# Recognizing a charged and hydrophobic helix on a YCII-related protein

A helix that displays glutamates beside isoleucines poses a mixed chemical problem: a binder must cover the hydrocarbon while leaving the carboxylates access to water or a polar partner. Here the helix belongs to a YCII-related domain-containing protein from Alphaproteobacteria, and the binder is a nanobody.

Target sequence: MENIIFLIVRTDAPNSAEKRLAAMEAHIEYTISNKDRFYVGGAIRHIPDAAALGSAMIVKADSLDEARAFAAMDPFDKIGIYARTDVWLFNVGVGEWLPEDLKKF

Starting nanobody: QVQLVESGGGSVQAGGSLRLSCAASGNTSSIKYMGWFRQGPGKEREGVASIYRKIDFTYYTDSVKGRFTISQDNAKNTIYLQMNSLKPEDTAMYFCAGQVRVSFQFLRLELYDYWGRGTQVTVSS

The predicted pose of the binder on its target:
Amino acid sequence: MENIIFLIVRTDAPNSAEKRLAAMEAHIEYTISNKDRFYVGGAIRHIPDAAALGSAMIVKADSLDEARAFAAMDPFDKIGIYARTDVWLFNVGVGEWLPEDLKKF
Amino acid sequence: QVQLVESGGGSVQAGGSLRLSCAASGNTSSIKYMGWFRQGPGKEREGVASIYRKIDFTYYTDSVKGRFTISQDNAKNTIYLQMNSLKPEDTAMYFCAGQVRVSFQFLRLELYDYWGRGTQVTVSS
Repeated sequence: MENIIFLIVRTDAPNSAEKRLAAMEAHIEYTISNKDRFYVGGAIRHIPDAAALGSAMIVKADSLDEARAFAAMDPFDKIGIYARTDVWLFNVGVGEWLPEDLKKF
Repeated sequence: QVQLVESGGGSVQAGGSLRLSCAASGNTSSIKYMGWFRQGPGKEREGVASIYRKIDFTYYTDSVKGRFTISQDNAKNTIYLQMNSLKPEDTAMYFCAGQVRVSFQFLRLELYDYWGRGTQVTVSS
């Protein structure tokens, strides 16, 4: 069975910074424990050093429902940091830091 | 307040091995990451390896992967650096460091709060 690639974009609820700090240890542990599911992940912000506005990640999963369930496991999700989560099937095209199994050029 | 004391430095021929130790004392429960940094002659201090103590997760700079191993003994509040296949380029003062706040940046020098005095490692050709 071949893994499918999903783009997951999260938008923070207002005033999320204190919640992010409170749950950061658990979030890091979740990320490390599941590192083989991620191709990339990170915080979204307007400018360097600004407060995070959300999160984005590119993950492998067997289905859309599994990708959504994986996103919901995040402690950031459970404490109510995210106001919105969008999950899309992602066609990998081009990138310099793509893993070898995703390179097409 | 935390005190970090390194030991185990010395001189060795290229291809040899050394094991460094760093004993932590004081309020050690506040330390989330412990790590090793090094500064070679005329160079800036750089990250070598770190460990997230709670879950025993290890991180290495690329130049030492496969040759160096960081480990810990939480009962002794001590971390170790096993250095194998040593090269002249590994010659440096090695510093133990501790970081209080969790982050995804495991070897950012600016985020480390406590520092040891260092132990010298010299690798001859």

Numbering runs sequentially along each chain, not by an antibody scheme. At the outset, the binder's K32, Y52 and K54 make polar contacts with the target's E25 and E29 pair. Binder I55, F57, V102, F104 and F106 cover a stretch from target M24 to I32.

All structures and binding changes are computed predictions, not measurements. Each design edits the baseline, meaning the best nanobody so far.

## 1. Y33→W and F106→L

In the binder, Y33 of CDR1 grazes target I28, and F106 of CDR3 rests against target I32. Here the two edits sharply lower predicted binding. No reliable bound arrangement emerges, so the larger ring at 33 and the lost ring at 106 both remain suspects. Neither edit is kept.

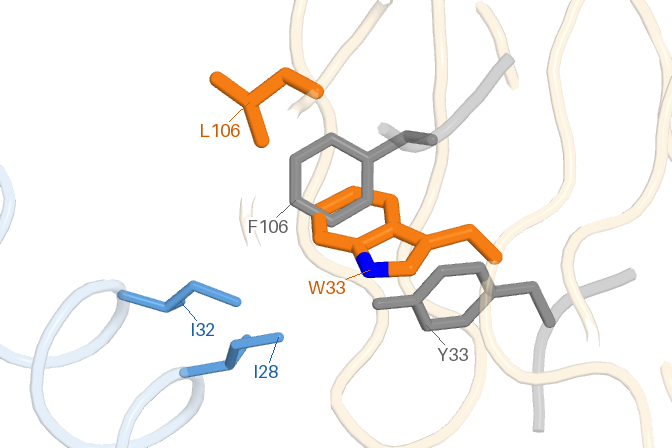
Y33→W and F106→L near target I28 and I32, with old side chains gray, new ones orange and target residues blue. Each close-up shows one of several predicted models, with close polar atoms joined by dashes; the text counts only contacts that most of the models share.

## 2. Y33→E

Binder Y33, at the edge of target I28, now changes alone. Engineered into the baseline, glutamate greatly loosens predicted binding and is discarded. The nanobody has no dependable placement. So light a contact hardly explains the loss; perhaps the tyrosine supports the binding loops, or the acidic helix repels the added charge.

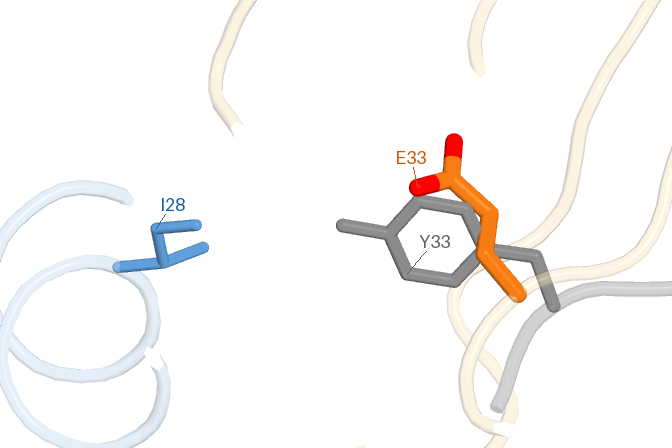
Y33→E beside target I28.

## 3. V102→A and S103→T

In CDR3, V102 lies against target M24, E25 and I28, while S103 only brushes I28. Compared with the baseline, this design is predicted to bind better, and both edits carry forward.

A102 touches the same residues only lightly, and T103 still brushes I28. Elsewhere, binder K32 gains packing against target E25, and binder Y52 against target I32. A smaller residue at 102 may let its neighbors settle closer, although the two edits cannot be credited separately.

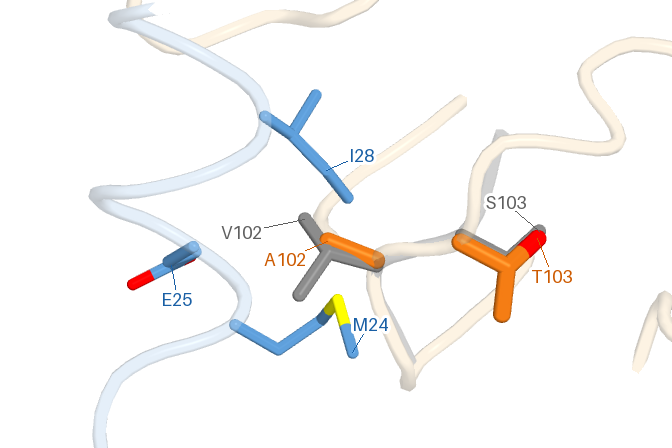
V102→A and S103→T with target M24, E25 and I28.

## 4. Y33→N and Y52→T

Binder Y33 skims target I28, whereas Y52 in CDR2 covers target I28, E29 and I32 and hydrogen-bonds to E29. Replacing both with small polar residues is expected to impair binding, and the baseline stands.

Neither replacement holds a lasting contact. The nanobody shifts, with its A102 settling on target E25 and its F106 leaving target I32. Lost aromatic surface at either position could be responsible.

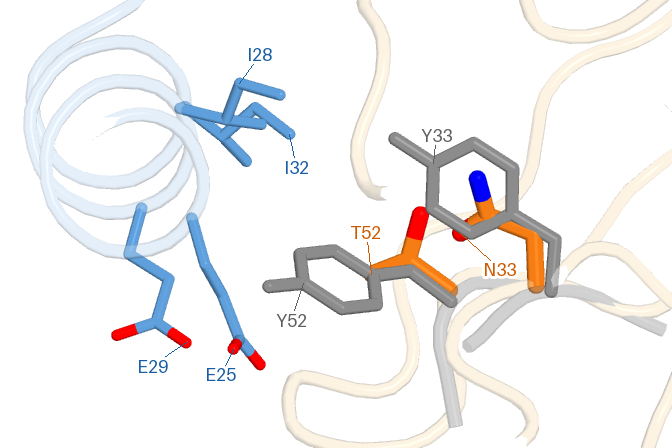
Y33→N and Y52→T with target E25, I28, E29 and I32.

## 5. R101→Y

R101 in CDR3 makes only a glancing contact with target L21. With tyrosine in place, the binder roughly matches the baseline in predicted binding. Y101 finds no consistent partner, suggesting that this position adds little to the interface. Arginine stays.

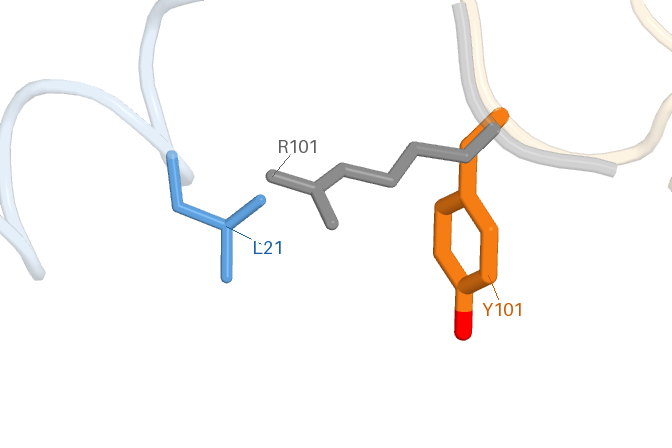
R101→Y near target L21.

## 6. Y33→F and T103→S

These edits remove the hydroxyl of binder Y33 and restore serine at 103; both old residues lightly touch target I28. The computed effect is unfavorable for binding, and the pair is dropped.

S103 keeps its faint contact, but F33 has no steady one, and binder Y52 and F106 both lose their packing against target I32. The tyrosine hydroxyl, the threonine methyl or both may help position the surrounding loops.

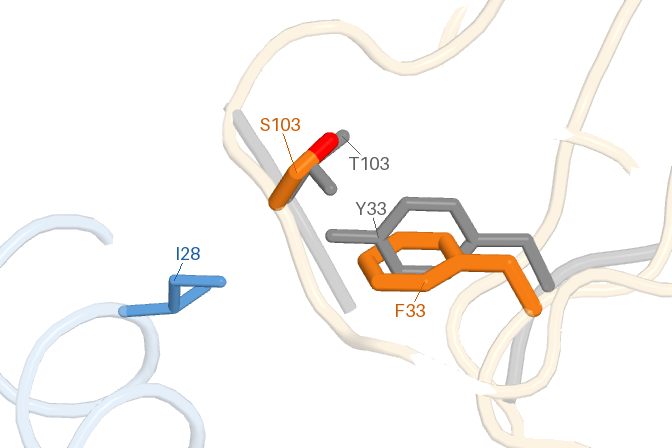
Y33→F and T103→S around target I28.

## 7. F104→M

The ring of binder F104 lies across target H27, I28 and T31. Here methionine lowers predicted binding, so phenylalanine remains.

M104 reaches I28 and T31 but misses H27, and binder Y52 and F106 slip off target I32. A flexible chain, though hydrophobic, seems a poor substitute for a flat ring beside the histidine.

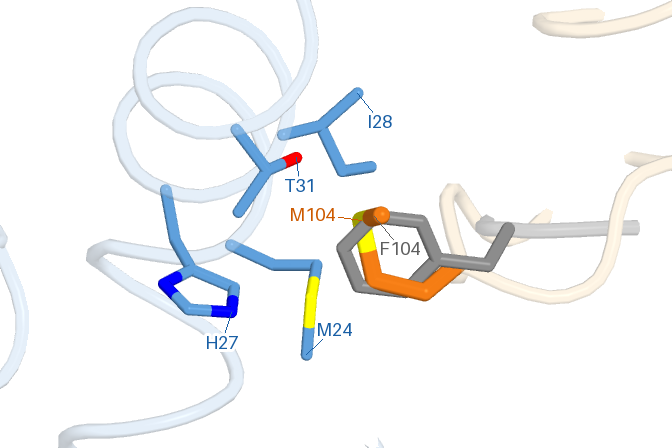
F104→M with target M24, H27, I28 and T31.

## 8. Y33→D and Y52→K

Charges replace two binder tyrosines: Y33, which grazes target I28, and Y52, which contacts target I28, E29 and I32. Built into the baseline, the edits severely loosen modelled binding and are not retained.

No trustworthy complex is obtained. Lysine could in principle pair with a target glutamate, but any such benefit appears outweighed by the lost rings or the new aspartate.

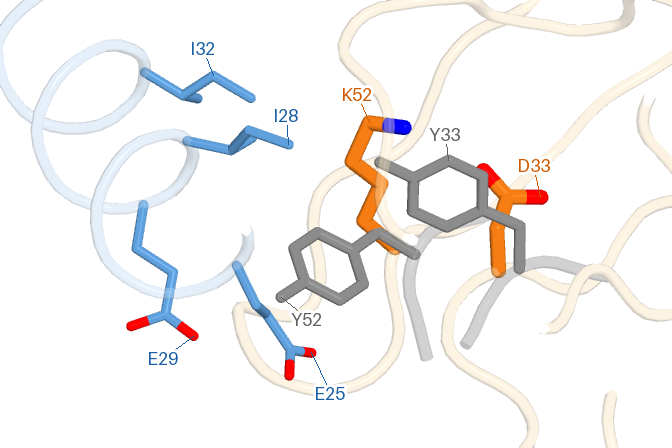
Y33→D and Y52→K with target E25, I28, E29 and I32.

## 9. Y52→R and F104→L

Binder Y52 sits over target I28, E29 and I32, and binder F104 over target H27, I28 and T31. Set against the baseline, the edited nanobody is predicted to bind far worse, and both rings stay.

Its position on the target is uncertain. Both edits remove aromatic surface, a plausible cause, but their shares of the loss are unknown.

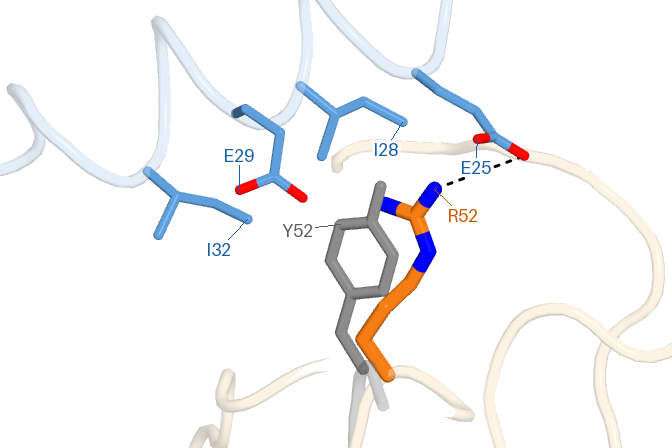
Y52→R with target E25, I28, E29 and I32.

## 10. Q105→D

Q105 in CDR3 has no regular partner on the target. Aspartate is expected to improve binding, and it joins the baseline.

Binder D105 forms a salt bridge with target K104, near the target's C terminus. The gain likely comes from giving an unengaged position a charge that complements a lysine outside the acidic helix.

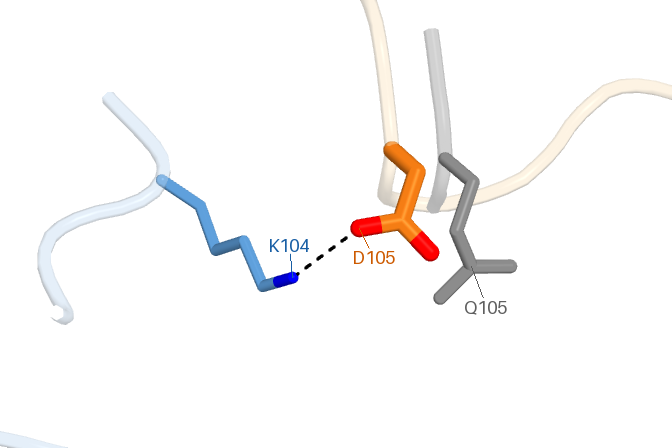
Q105→D with target K104.

## 11. D105→W

This edit exchanges the binder aspartate that pairs with target K104 for a large, neutral indole. With tryptophan in place, the binder underperforms the baseline in the prediction. The salt bridge disappears and W105 makes no stable contact, suggesting that charge serves better than bulk here. D105 is retained.

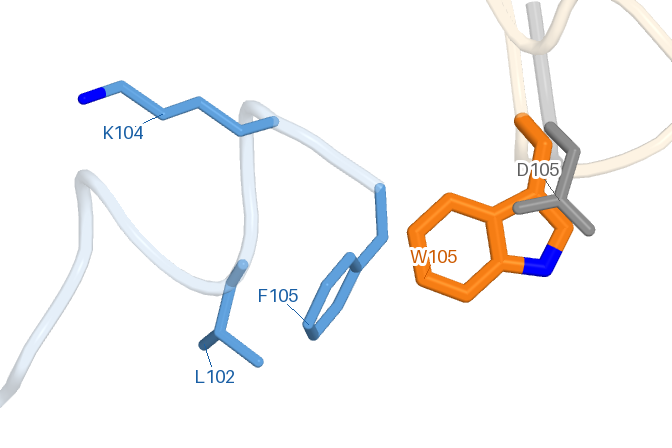
D105→W with target L102, K104 and F105.

## 12. I55→L

I55 in CDR2 leans on target E29 and I32, and leucine moves its branch point outward by one carbon. The predicted effect on binding is unfavorable, so isoleucine stays.

L55 meets the same residues, and binder F57 even gains contact with target K35. The contacts do not explain the loss, though isoleucine's more restricted shape may fit better.

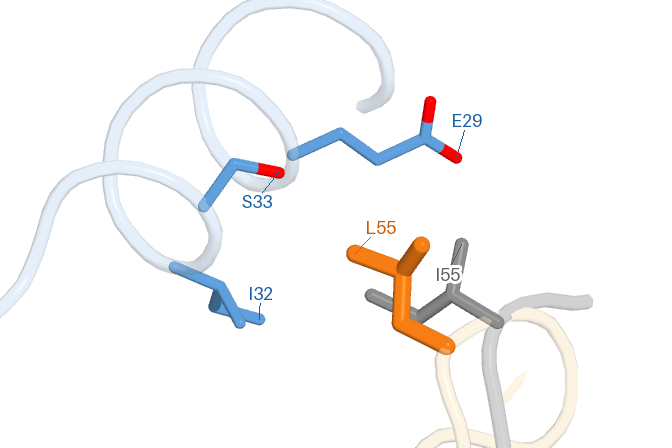
I55→L with target E29, I32 and S33.

## 13. F57→L

In the current baseline, F57 of CDR2 touches both target I32 and the target's terminal F105. Here leucine lowers computed binding steeply and is rejected. No convincing bound structure remains to inspect, but leucine may be too small to span the helix and the terminus as the ring does.

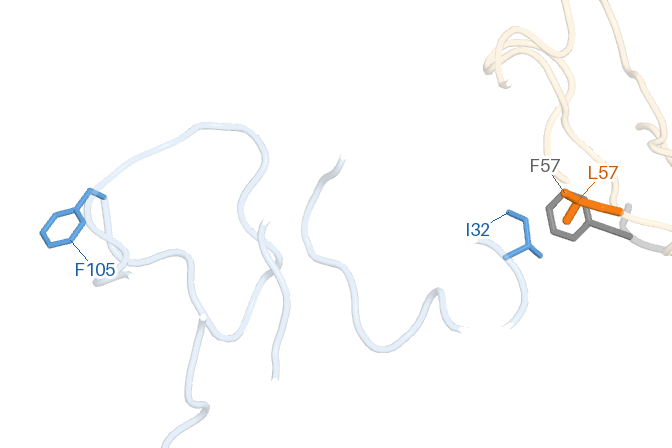
F57→L with target I32 and F105.

## 14. I55→V and F57→L

Both binder side chains shrink: I55, which contacts target E29 and I32, and F57, which contacts target I32 and F105. Introduced into the baseline, the pair greatly weakens predicted binding and is set aside.

The placement is again unreliable. Since F57→L alone produces a large loss, this design says little about valine except that it offers no rescue.

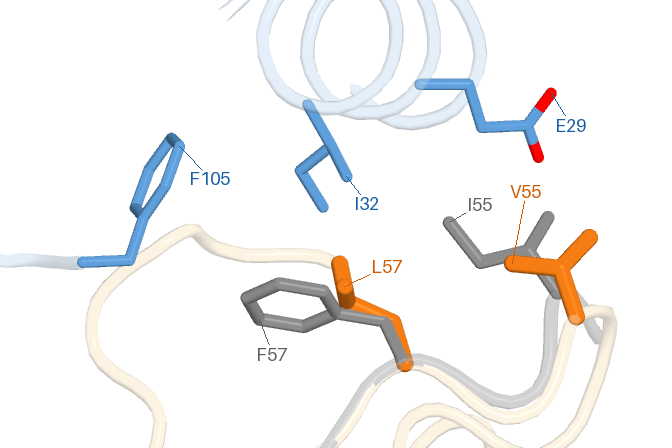
I55→V and F57→L, laid onto the earlier design's pose, with target E29, I32 and F105.

## 15. F57→W

Binder F57, lying against target I32 and F105, now becomes a larger aromatic residue. Relative to the baseline, predicted binding is worse, and phenylalanine is kept.

W57 holds I32 but loses target F105. The penalty is milder than with leucine, which suggests that an aromatic face helps and that its size and shape also matter.

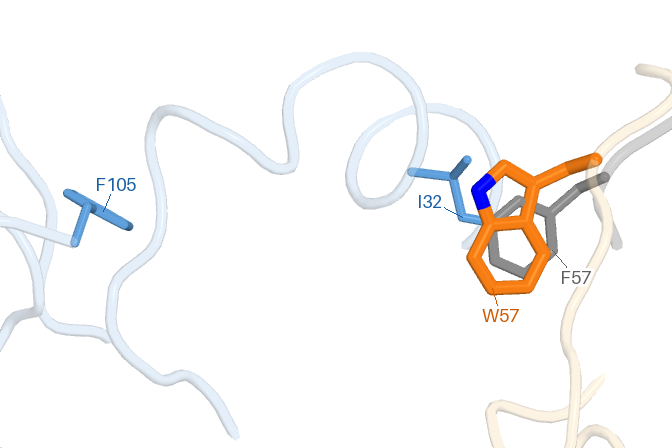
F57→W with target I32 and F105.

## 16. Y52→F

In this baseline, binder Y52 hydrogen-bonds to target E25 and E29 and rests against E29. Removing its hydroxyl is predicted to improve binding, and the edit is adopted.

F52 gives up the hydrogen bonds but spreads over target E25, I28, E29 and I32, while binder F106 gains contact with I28. Hydrogen bonds to exposed carboxylates compete with water and often yield little. Without them, the ring may be free to fit against the isoleucines and the glutamates' methylene groups.

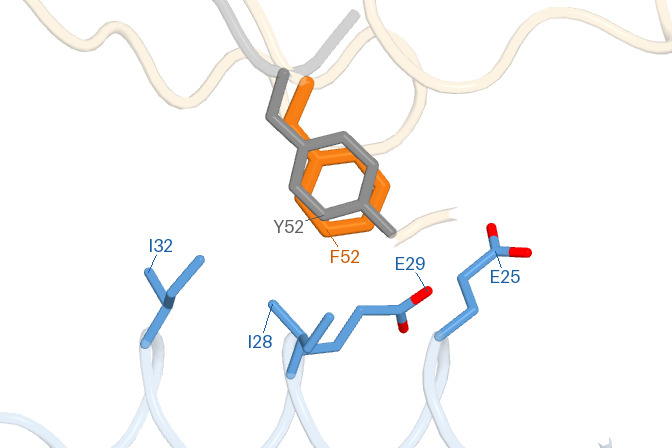
Y52→F with target E25, I28, E29 and I32.

## 17. F104→L

Binder F104 now covers target M24, H27, I28 and T31. With leucine in place, the binder falls far below the baseline in predicted binding, and the edit is dropped.

L104 retains only I28. As with methionine, hydrophobicity alone seems insufficient: the ring's breadth is probably what spans successive helical turns.

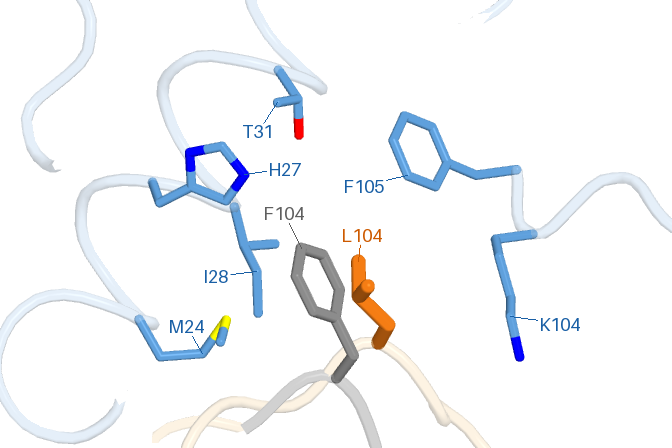
Binder edit F104→L with target M24, H27, I28, T31, K104 and F105.

## The resulting nanobody and what the target wants

The best design is number 16, which carries Y52→F, V102→A, S103→T and Q105→D. It is predicted to bind far better than the starting nanobody, with moderate confidence in the modelled interface.

Final sequence: QVQLVESGGGSVQAGGSLRLSCAASGNTSSIKYMGWFRQGPGKEREGVASIFRKIDFTYYTDSVKGRFTISQDNAKNTIYLQMNSLKPEDTAMYFCAGQVRATFDFLRLELYDYWGRGTQVTVSS

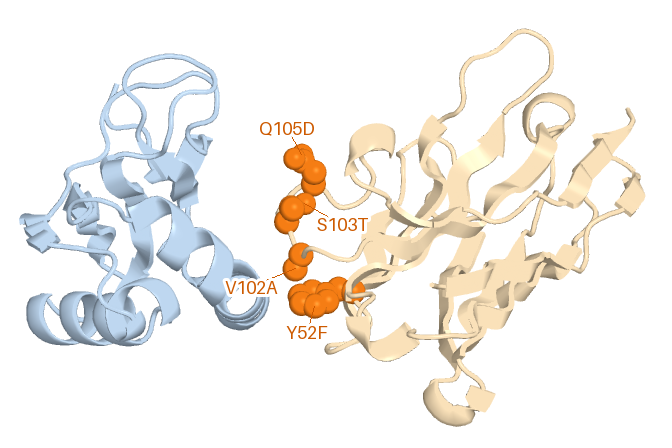
The final complex, with the target pale blue, the binder pale orange and side chains that differ from the start as orange spheres.

The predictions favor a cluster of phenyl rings around target I28 and I32. Binder F52, F57 and F104 have the clearest support from single edits, and I55 is preferred to leucine. Binder F106 also covers both isoleucines, though it is never edited alone. Alanine at binder position 102 and threonine at 103 are favored as a pair.

Around this core, the models place complementary charges. Binder K32 pairs with target E25 and binder K54 with target E29, although neither lysine is tested. Aspartate is favored at binder position 105, but its salt bridge to target K104 is not among the final design's contacts, so that explanation remains tentative.

The predictions disfavor aliphatic replacements for binder F57 or F104, and tryptophan at 57 or 105. Threonine, lysine and arginine at 52 fare poorly, though always alongside another edit. Binder Y33 is best left alone: despite its slight contact with the target, every design that changes it is predicted to bind worse.